# Side-chain swaps in a nanobody against a DUF4154 protein

A tyrosine lies partway along a helix, among alanines and phenylalanines, in the DUF4154 domain-containing protein from Burkholderiaceae. This protein is the target, and the binder is a nanobody (VHH). All structures here are computed rather than measured, so every effect on binding is a prediction.

Target sequence: MMWMRRCIALSLCTAGSVAAWHAHAQTDLRKLESAYIFNFTQFTQWPADRMRNGELRVCASAHSSLRDALAALDGRAVGARVWRFTSLAEKRFADCDVLALDDGDNTNAEVRDALASDDALLVIAGVGASAPGEPVVLLIAQDDHLRFDINNTEALRRKLVLSSKLLRLARRLK

Starting nanobody: DVQLVESGGGLVQPGGSLRLSCAASESISSLDMMAWYRQGPGEQRELVAVILDPDIIFYADSVKGRFTISRDNAKNMVYLLMSNLRPEDTAVYYCNRQMGGPWGQGTQVTVSS

Structure prediction before any mutation:
Amino acid sequence: MMWMRRCIALSLCTAGSVAAWHAHAQTDLRKLESAYIFNFTQFTQWPADRMRNGELRVCASAHSSLRDALAALDGRAVGARVWRFTSLAEKRFADCDVLALDDGDNTNAEVRDALASDDALLVIAGVGASAPGEPVVLLIAQDDHLRFDINNTEALRRKLVLSSKLLRLARRLK
Amino acid sequence: DVQLVESGGGLVQPGGSLRLSCAASESISSLDMMAWYRQGPGEQRELVAVILDPDIIFYADSVKGRFTISRDNAKNMVYLLMSNLRPEDTAVYYCNRQMGGPWGQGTQVTVSS
Repeated sequence: MMWMRRCIALSLCTAGSVAAWHAHAQTDLRKLESAYIFNFTQFTQWPADRMRNGELRVCASAHSSLRDALAALDGRAVGARVWRFTSLAEKRFADCDVLALDDGDNTNAEVRDALASDDALLVIAGVGASAPGEPVVLLIAQDDHLRFDINNTEALRRKLVLSSKLLRLARRLK
Repeated sequence: DVQLVESGGGLVQPGGSLRLSCAASESISSLDMMAWYRQGPGEQRELVAVILDPDIIFYADSVKGRFTISRDNAKNMVYLLMSNLRPEDTAVYYCNRQMGGPWGQGTQVTVSS
């Protein structure tokens, strides 16, 4: 009887250790994605009327796996602006300059409305994201690199100007 | 295409230090995210560190606090300063652009206990 309880406890400890290691690897990927998103914002020009108090509003859904990594960049300079993360639970997408999507957003009505809009919103789908529409940038895991596809037609529809330097780096460009 | 050549590897004792260099054949854009990767014996290649500029740097948790990535765009160089080396840091180290490019030959780092 006692030795069976000890076996159960050991199995739980082993499972706990594996789960902690796996969560750590996911955090590193999200930090890398946030660095890419930060980089894309340096290559993007918004219309002049989107400059609010010198802030670049970076948004994600309340449950986004990218939330902590995007928030960690708060206060960083992006040209003449300052990175400010906020949650869509607290803000509408019309108040955002960047919308970062993750896996859970394919059924989010706020995200669907944002994708249907023509607001000057840089919509970036993170690795593994499934979106109910066309993002401007799609991040792709390929082997041990991140690559990205650009829909420049969608960027122009949103009155966003992406630098030719960024466009040349895209895996696919339309 | 930019060609990248890694150097500075060698044999070192645990707790030692090495500085790896990555020389580019032509100018590295300040918009390129540069990275170091490593591949140990029988292991998958893993990301070690990423740099865009001195303020945008990311490290794998296994090396955080011990390794320092830097770049000198005027010299077309990327560096990895490795401190407090451990046997598990033994690997071939590769430099690459994070947004893609061919792999170089790498540079071997061996930490022998």

The tyrosine is target Y36, and its helix also carries K31, L32, A35, F38, N39 and F43. Numbering runs sequentially along each chain and follows no antibody scheme. Every swap is made in the binder, and each mutant is built on and compared with the reference, the best design so far. The first reference is the starting nanobody, which has no reliable pose on the target.

## CDR2 and the base of CDR3

The first mutant combines V to I at position 50 with D to W at position 55, two CDR2 sites with no assignable contacts. The predicted binding verdict is neutral, and neither swap is kept. The pose remains uncertain despite the added hydrophobic bulk.

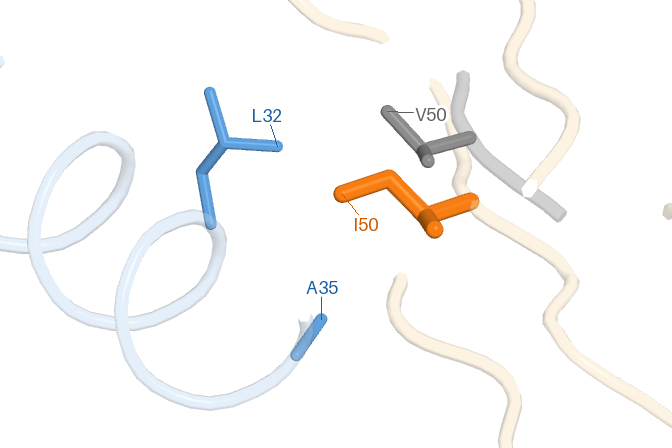
V to I at position 50 near target L32 and A35, with the old side chain gray, the new one orange and target residues blue. Each close-up shows one of several predicted models, with close polar atoms joined by dashes; the text counts only contacts that most of the models share.

The next swap is L to E at position 52 in CDR2, where the leucine's partners are likewise unknown. It weakens predicted binding and is dropped. A charge may be unwelcome here, but there is no dependable pose to check that against.

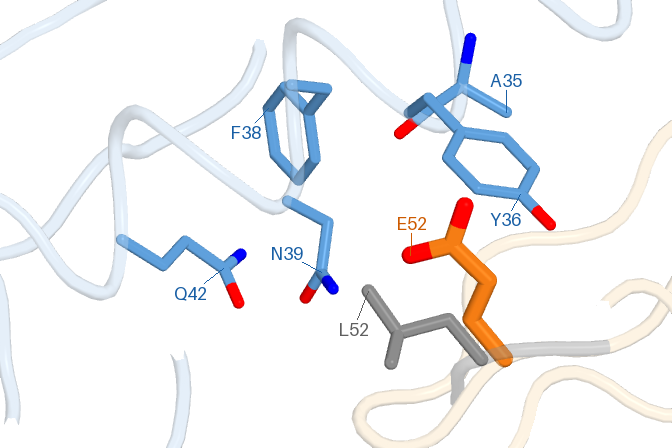
L to E at position 52, with target A35, F38 and N39.

F to S at position 58 in CDR2 comes with R to E at position 97 in CDR3, again without known contacts. With this pair included, the binder is expected to underperform the reference. The mutant is still not reliably placed, and the loss of the ring cannot be separated from the charge reversal.

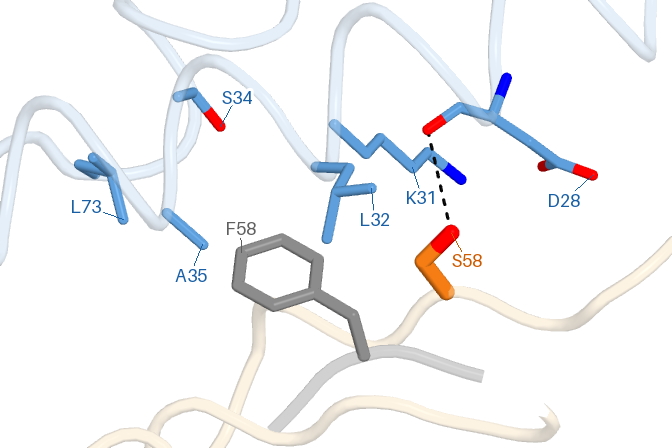
F to S at position 58, with target K31, S34, A35 and L73.

D to N at position 53 and I to V at position 56 alter two more CDR2 residues of uncertain placement. The computed verdict is favorable, and this mutant becomes the reference. A pose now emerges, in which binder V56 rests against target A35 and F38 while binder N53 grazes target Q42. Removing a charge or trimming a side chain could each ease the approach to the helix, but neither is tested alone.

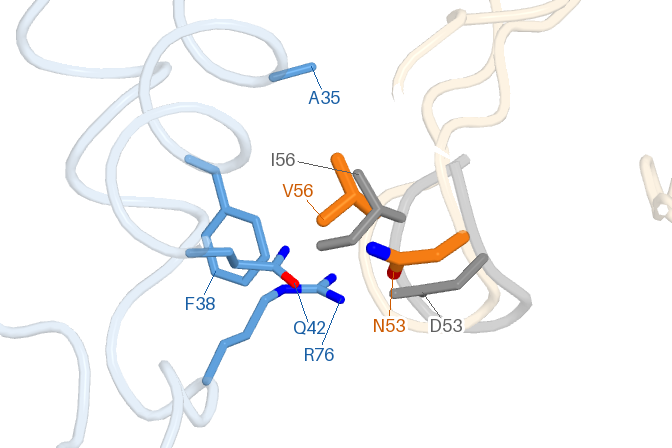
I to V at position 56 and D to N at position 53, with target A35, F38, Q42 and R76.

## CDR1 and CDR2 along the target helix

M to I at position 33 changes a CDR1 residue that lies against target A35 and Y36. The swap greatly strengthens predicted binding and is carried forward. Isoleucine keeps the same partners, while binder R45 gains a salt bridge to target D144, and binder V56 and F58 reach target L73 and S34, respectively. Binder K64 no longer sits near the like charge of target K31, though a backbone hydrogen bond between binder R97 and target H145 is lost. A compact, β-branched side chain probably seats the whole binder better.

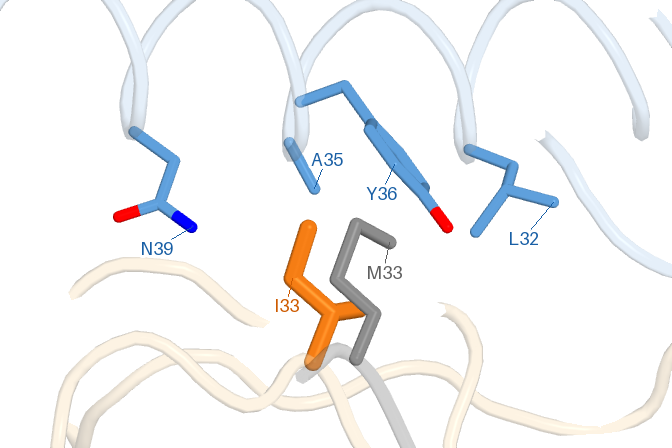
M to I at position 33, with target L32, A35, Y36 and N39.

S to R at position 30 is paired with L to T at position 52. The serine only brushes target N39, whereas the leucine packs against it. With both swaps, the binder is predicted to fall far short of the reference. Binder R30 merely skims target N39 and Q42, T52 contacts target A35 instead of N39, and binder V56 loses that alanine. Shortening the leucine may disturb CDR2 packing, although the arginine could also contribute.

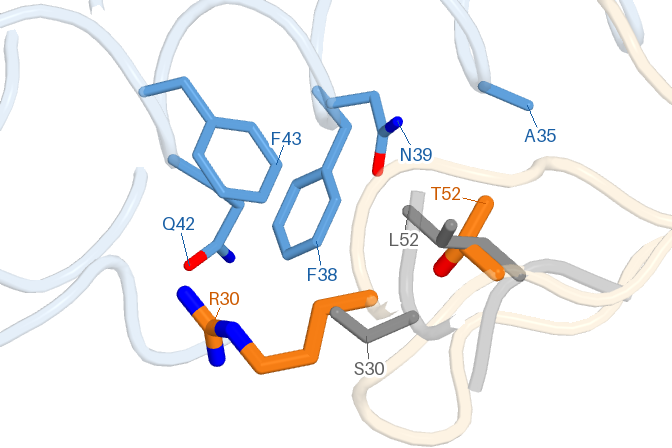
L to T at position 52 and S to R at position 30, with target A35, N39 and Q42.

L to E at position 31 replaces a CDR1 leucine that nestles among target F43, K165 and L169 and makes a backbone hydrogen bond to target N39. The predicted verdict is strongly unfavorable. The binder no longer has a reliable pose. Despite the nearby lysine, this patch seems to need a nonpolar side chain, probably because burying a carboxylate is costly.

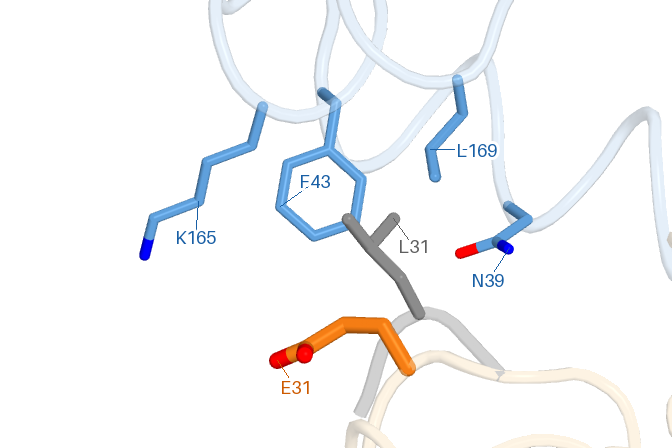
L to E at position 31, laid onto the earlier design's pose, with target N39, F43, K165 and L169.

L to I at position 52 changes only the branching of a side chain that meets target N39. This swap sharply weakens modelled binding. Binder I52 touches target A35 as well as N39, while binder I33 shifts from A35 to N39. Binder Q44 loses target W21, and the salt bridge from binder R45 breaks. Since size and hydrophobicity hardly change, the likely cause is shape, with a branch near the backbone displacing neighboring contacts.

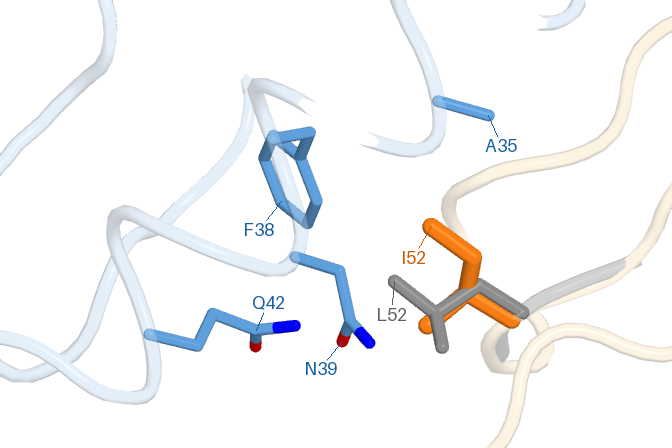
L to I at position 52, with target A35, F38, N39 and Q42.

## The hydrophobic patches flanking the helix

F to W at position 58 accompanies M to Y at position 99 in CDR3. The phenylalanine contacts target K31, S34, A35 and L73, and the methionine contacts target Y36, F148 and L169. A binder carrying both swaps is expected to trail the reference by a wide margin. The pose shifts, with binder W58 on target A35, F38 and L73, and binder Y99 relocated to target L29, A141, D144 and H145. A new hydrogen bond between the backbones of Y99 and target D144 does not compensate. One or both rings may be too bulky for the original site.

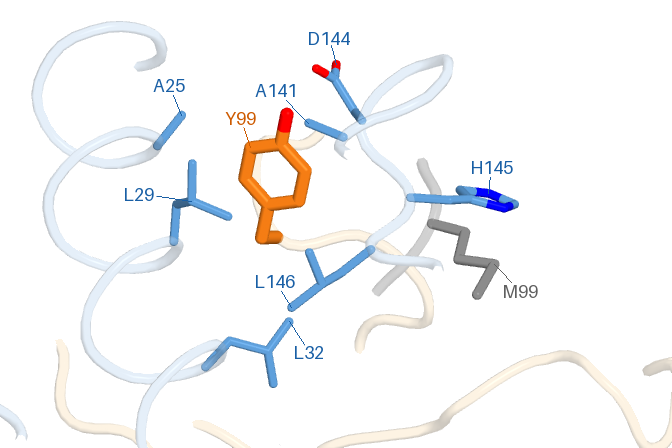
M to Y at position 99, with the old binder laid onto the new pose near target L29, A141, D144 and H145.

L to I at position 31 revisits the leucine facing target F43, K165 and L169. The computed verdict is favorable, and the mutant becomes the reference. Isoleucine retains that packing and the backbone hydrogen bond to target N39. Around target Y36, binder M99 gains a backbone hydrogen bond, and binder Q98 exchanges its backbone bond for a side-chain one. The new shape may preserve the nonpolar fit while letting CDR3 settle differently.

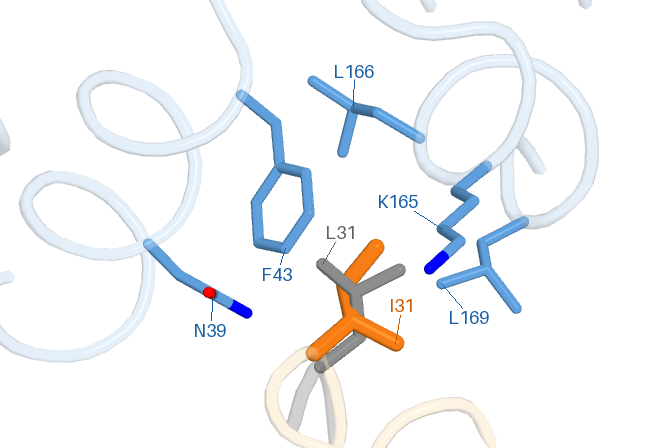
L to I at position 31, with target N39, F43, K165 and L169.

I to L at position 33 is combined with V to Y at position 56. The isoleucine sits on target A35 and Y36, and the valine on target A35, F38 and L73. Together the swaps greatly weaken predicted binding. Both new residues keep those partners, with L33 adding target N39 and Y56 donating a hydrogen bond to the backbone of target A35. However, binder V50 and F58 lose target L32 and S34, respectively, and binder K64 again approaches target K31. Either swap may gain local contact at the expense of the overall fit.

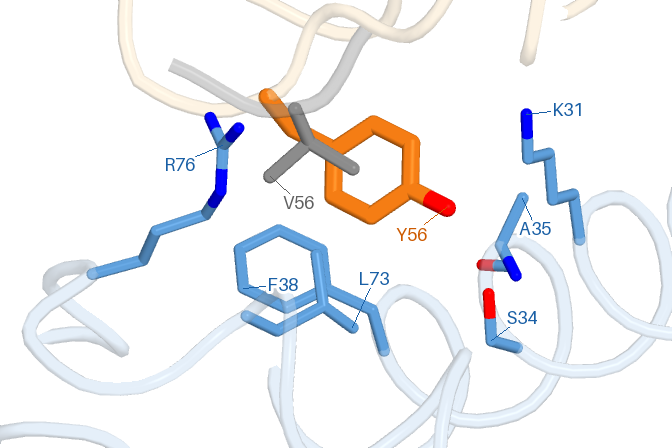
V to Y at position 56, with target A35, F38, L73 and R76.

## CDR3 and the target strand

N to Y at position 96 and G to S at position 100 both fall in CDR3. The asparagine packs and hydrogen-bonds with target H145, while the glycine lightly touches target H145 and R147. With these swaps, the binder is predicted to outbind the reference, and both are kept. Binder Y96 lies against target L32 and H145 and hydrogen-bonds to target Y36 and the L146 backbone, whereas S100 only grazes H145. A ring and hydroxyl linking helix to strand offer a plausible explanation, but the serine's share is unknown.

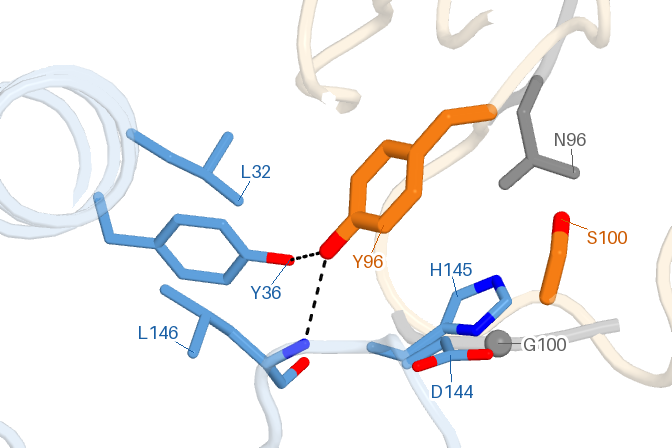
N to Y at position 96 and G to S at position 100, with target L32, Y36, H145 and L146.

## The helix face around target N39

L to S at position 52 comes with V to I at position 56. Here the leucine contacts target F38 and N39, and the valine contacts target F38 and L73. The predicted verdict is unfavorable. Binder S52 has no persistent partner, while I56 keeps the valine's contacts and adds target R76. Lost leucine packing is a likely cost, although the pair does not isolate it.

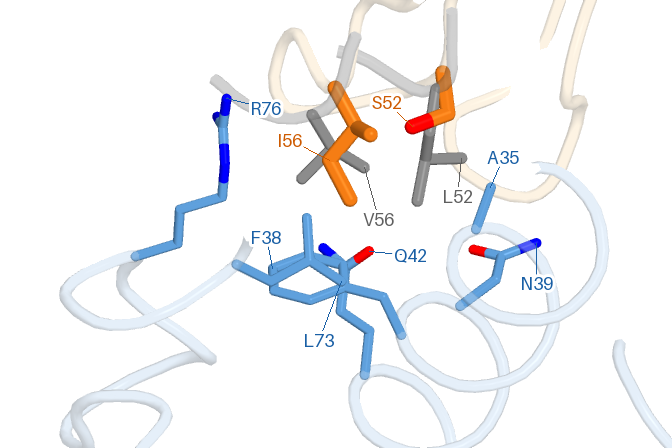
V to I at position 56 and L to S at position 52, with target F38, N39, L73 and R76.

I to M at position 33 restores the starting residue where isoleucine now touches target A35, Y36 and N39. The reversal weakens computed binding. Methionine reaches the same residues, but contacts rearrange elsewhere, and binder Q44 and V50 lose target W21 and L32, respectively. This again suggests that isoleucine helps position the rest of the binder.

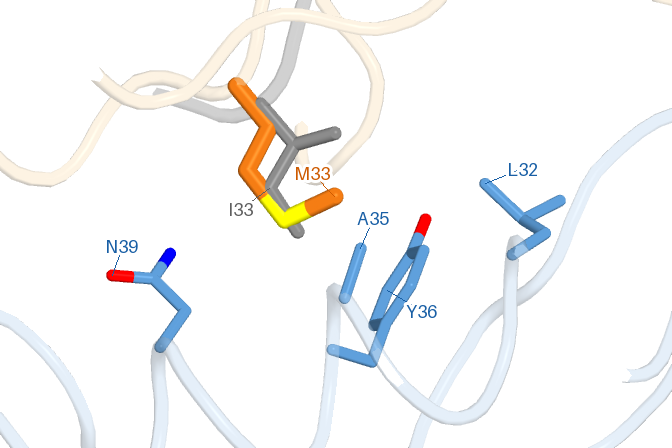
I to M at position 33, with target L32, A35, Y36 and N39.

I to R at position 31 is paired with N to Q at position 53. The isoleucine packs among target F43, K165 and L169, and the asparagine skims target F38 and Q42. With both swaps, the binder is expected to underperform the reference. Binder R31 gains a hydrogen bond to the target Q42 backbone but loses K165 and L169, while binder Q53 makes only glancing contacts. As with glutamate, a charged residue at position 31 seems poorly suited to this patch, though the glutamine may also matter.

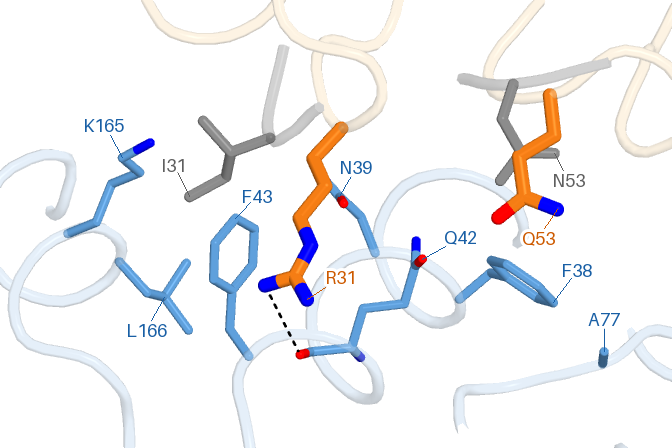
I to R at position 31 and N to Q at position 53, with target N39, Q42, F43 and K165.

I to M at position 33 returns alongside Y to N at position 96. The isoleucine lies on target A35, Y36 and N39, and the tyrosine links target L32 and Y36 to H145 and L146. The modelled verdict is unfavorable. Binder M33 keeps its helix contacts, but N96 engages only target H145, and binder Y37 and R45 regain contacts with target D144. Because the methionine swap is unfavorable alone, this mutant does not establish the tyrosine's own contribution.

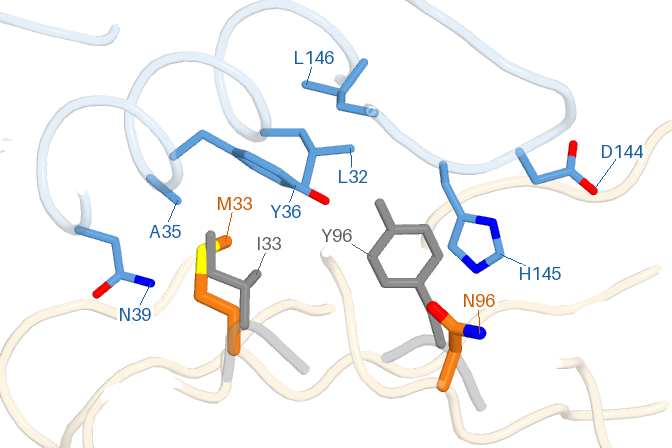
I to M at position 33 and Y to N at position 96, with target A35, Y36, H145 and L146.

## Backbone contacts of CDR2

D to E at position 55 lengthens a residue whose backbone hydrogen-bonds to target R76. The swap leaves predicted binding essentially unchanged and is not adopted. Glutamate retains both the bond and the charge, so the extra length probably has little to act on.

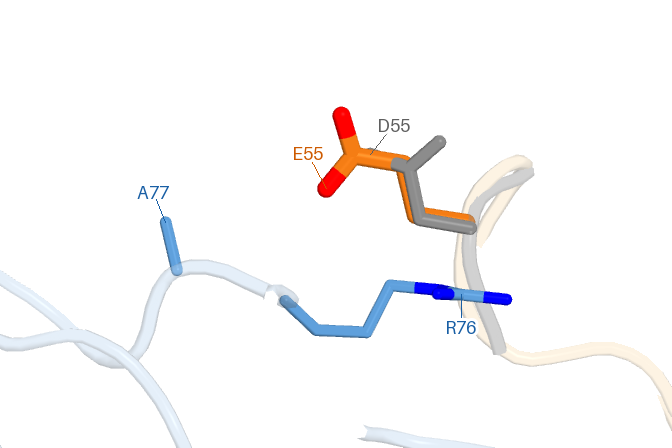
D to E at position 55, with target R76 and A77.

Y to F at position 59 removes the hydroxyl from a residue with a backbone hydrogen bond to target K31. With this swap, the binder is expected to track the reference closely, and the reference stands. The bond persists, consistent with a contact that does not need the hydroxyl.

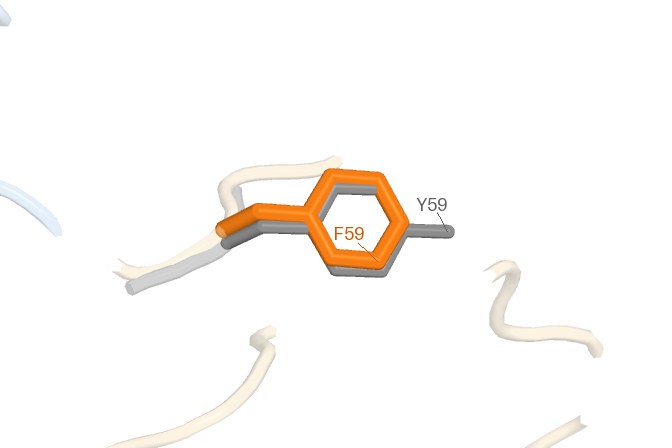
Y to F at position 59, with no target residue close enough to be drawn.

## The whole interface

The best design is the mutant that introduces Y96 and S100, and it also inherits I31, I33, N53 and V56. It is predicted to bind far better than the starting nanobody, and its interface is modelled with confidence.

Final nanobody: DVQLVESGGGLVQPGGSLRLSCAASESISSIDIMAWYRQGPGEQRELVAVILNPDVIFYADSVKGRFTISRDNAKNMVYLLMSNLRPEDTAVYYCYRQMSGPWGQGTQVTVSS

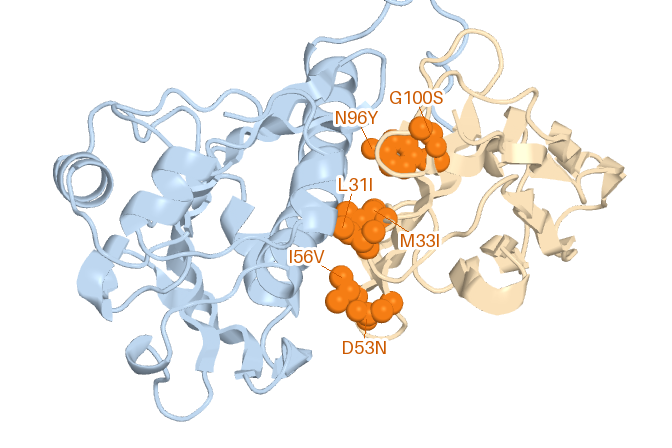
The final complex, with the target pale blue, the binder pale orange and side chains that differ from the start as orange spheres.

The predictions favor closely fitted aliphatic side chains along the target helix. Isoleucine is preferred at binder position 31, against target F43, K165 and L169, and at position 33, against target A35, Y36 and N39. Position 52 favors leucine against target F38 and N39, so the best branching differs from site to site.

Support for the other packing positions comes from paired swaps. It favors a small V56 and an aromatic F58 near target L73, a flexible M99 against target F148 and L169, and Y96 bridging target Y36 and the strand at L146. Binder positions 55 and 59 bond through their backbones and tolerate conservative swaps.

The predictions argue against charge at positions 31 and 52, against shortening or β-branching at 52 and, less directly, against added aromatic bulk at 56, 58 and 99. An extra local contact appears to be worth little when it unsettles the packing along the helix.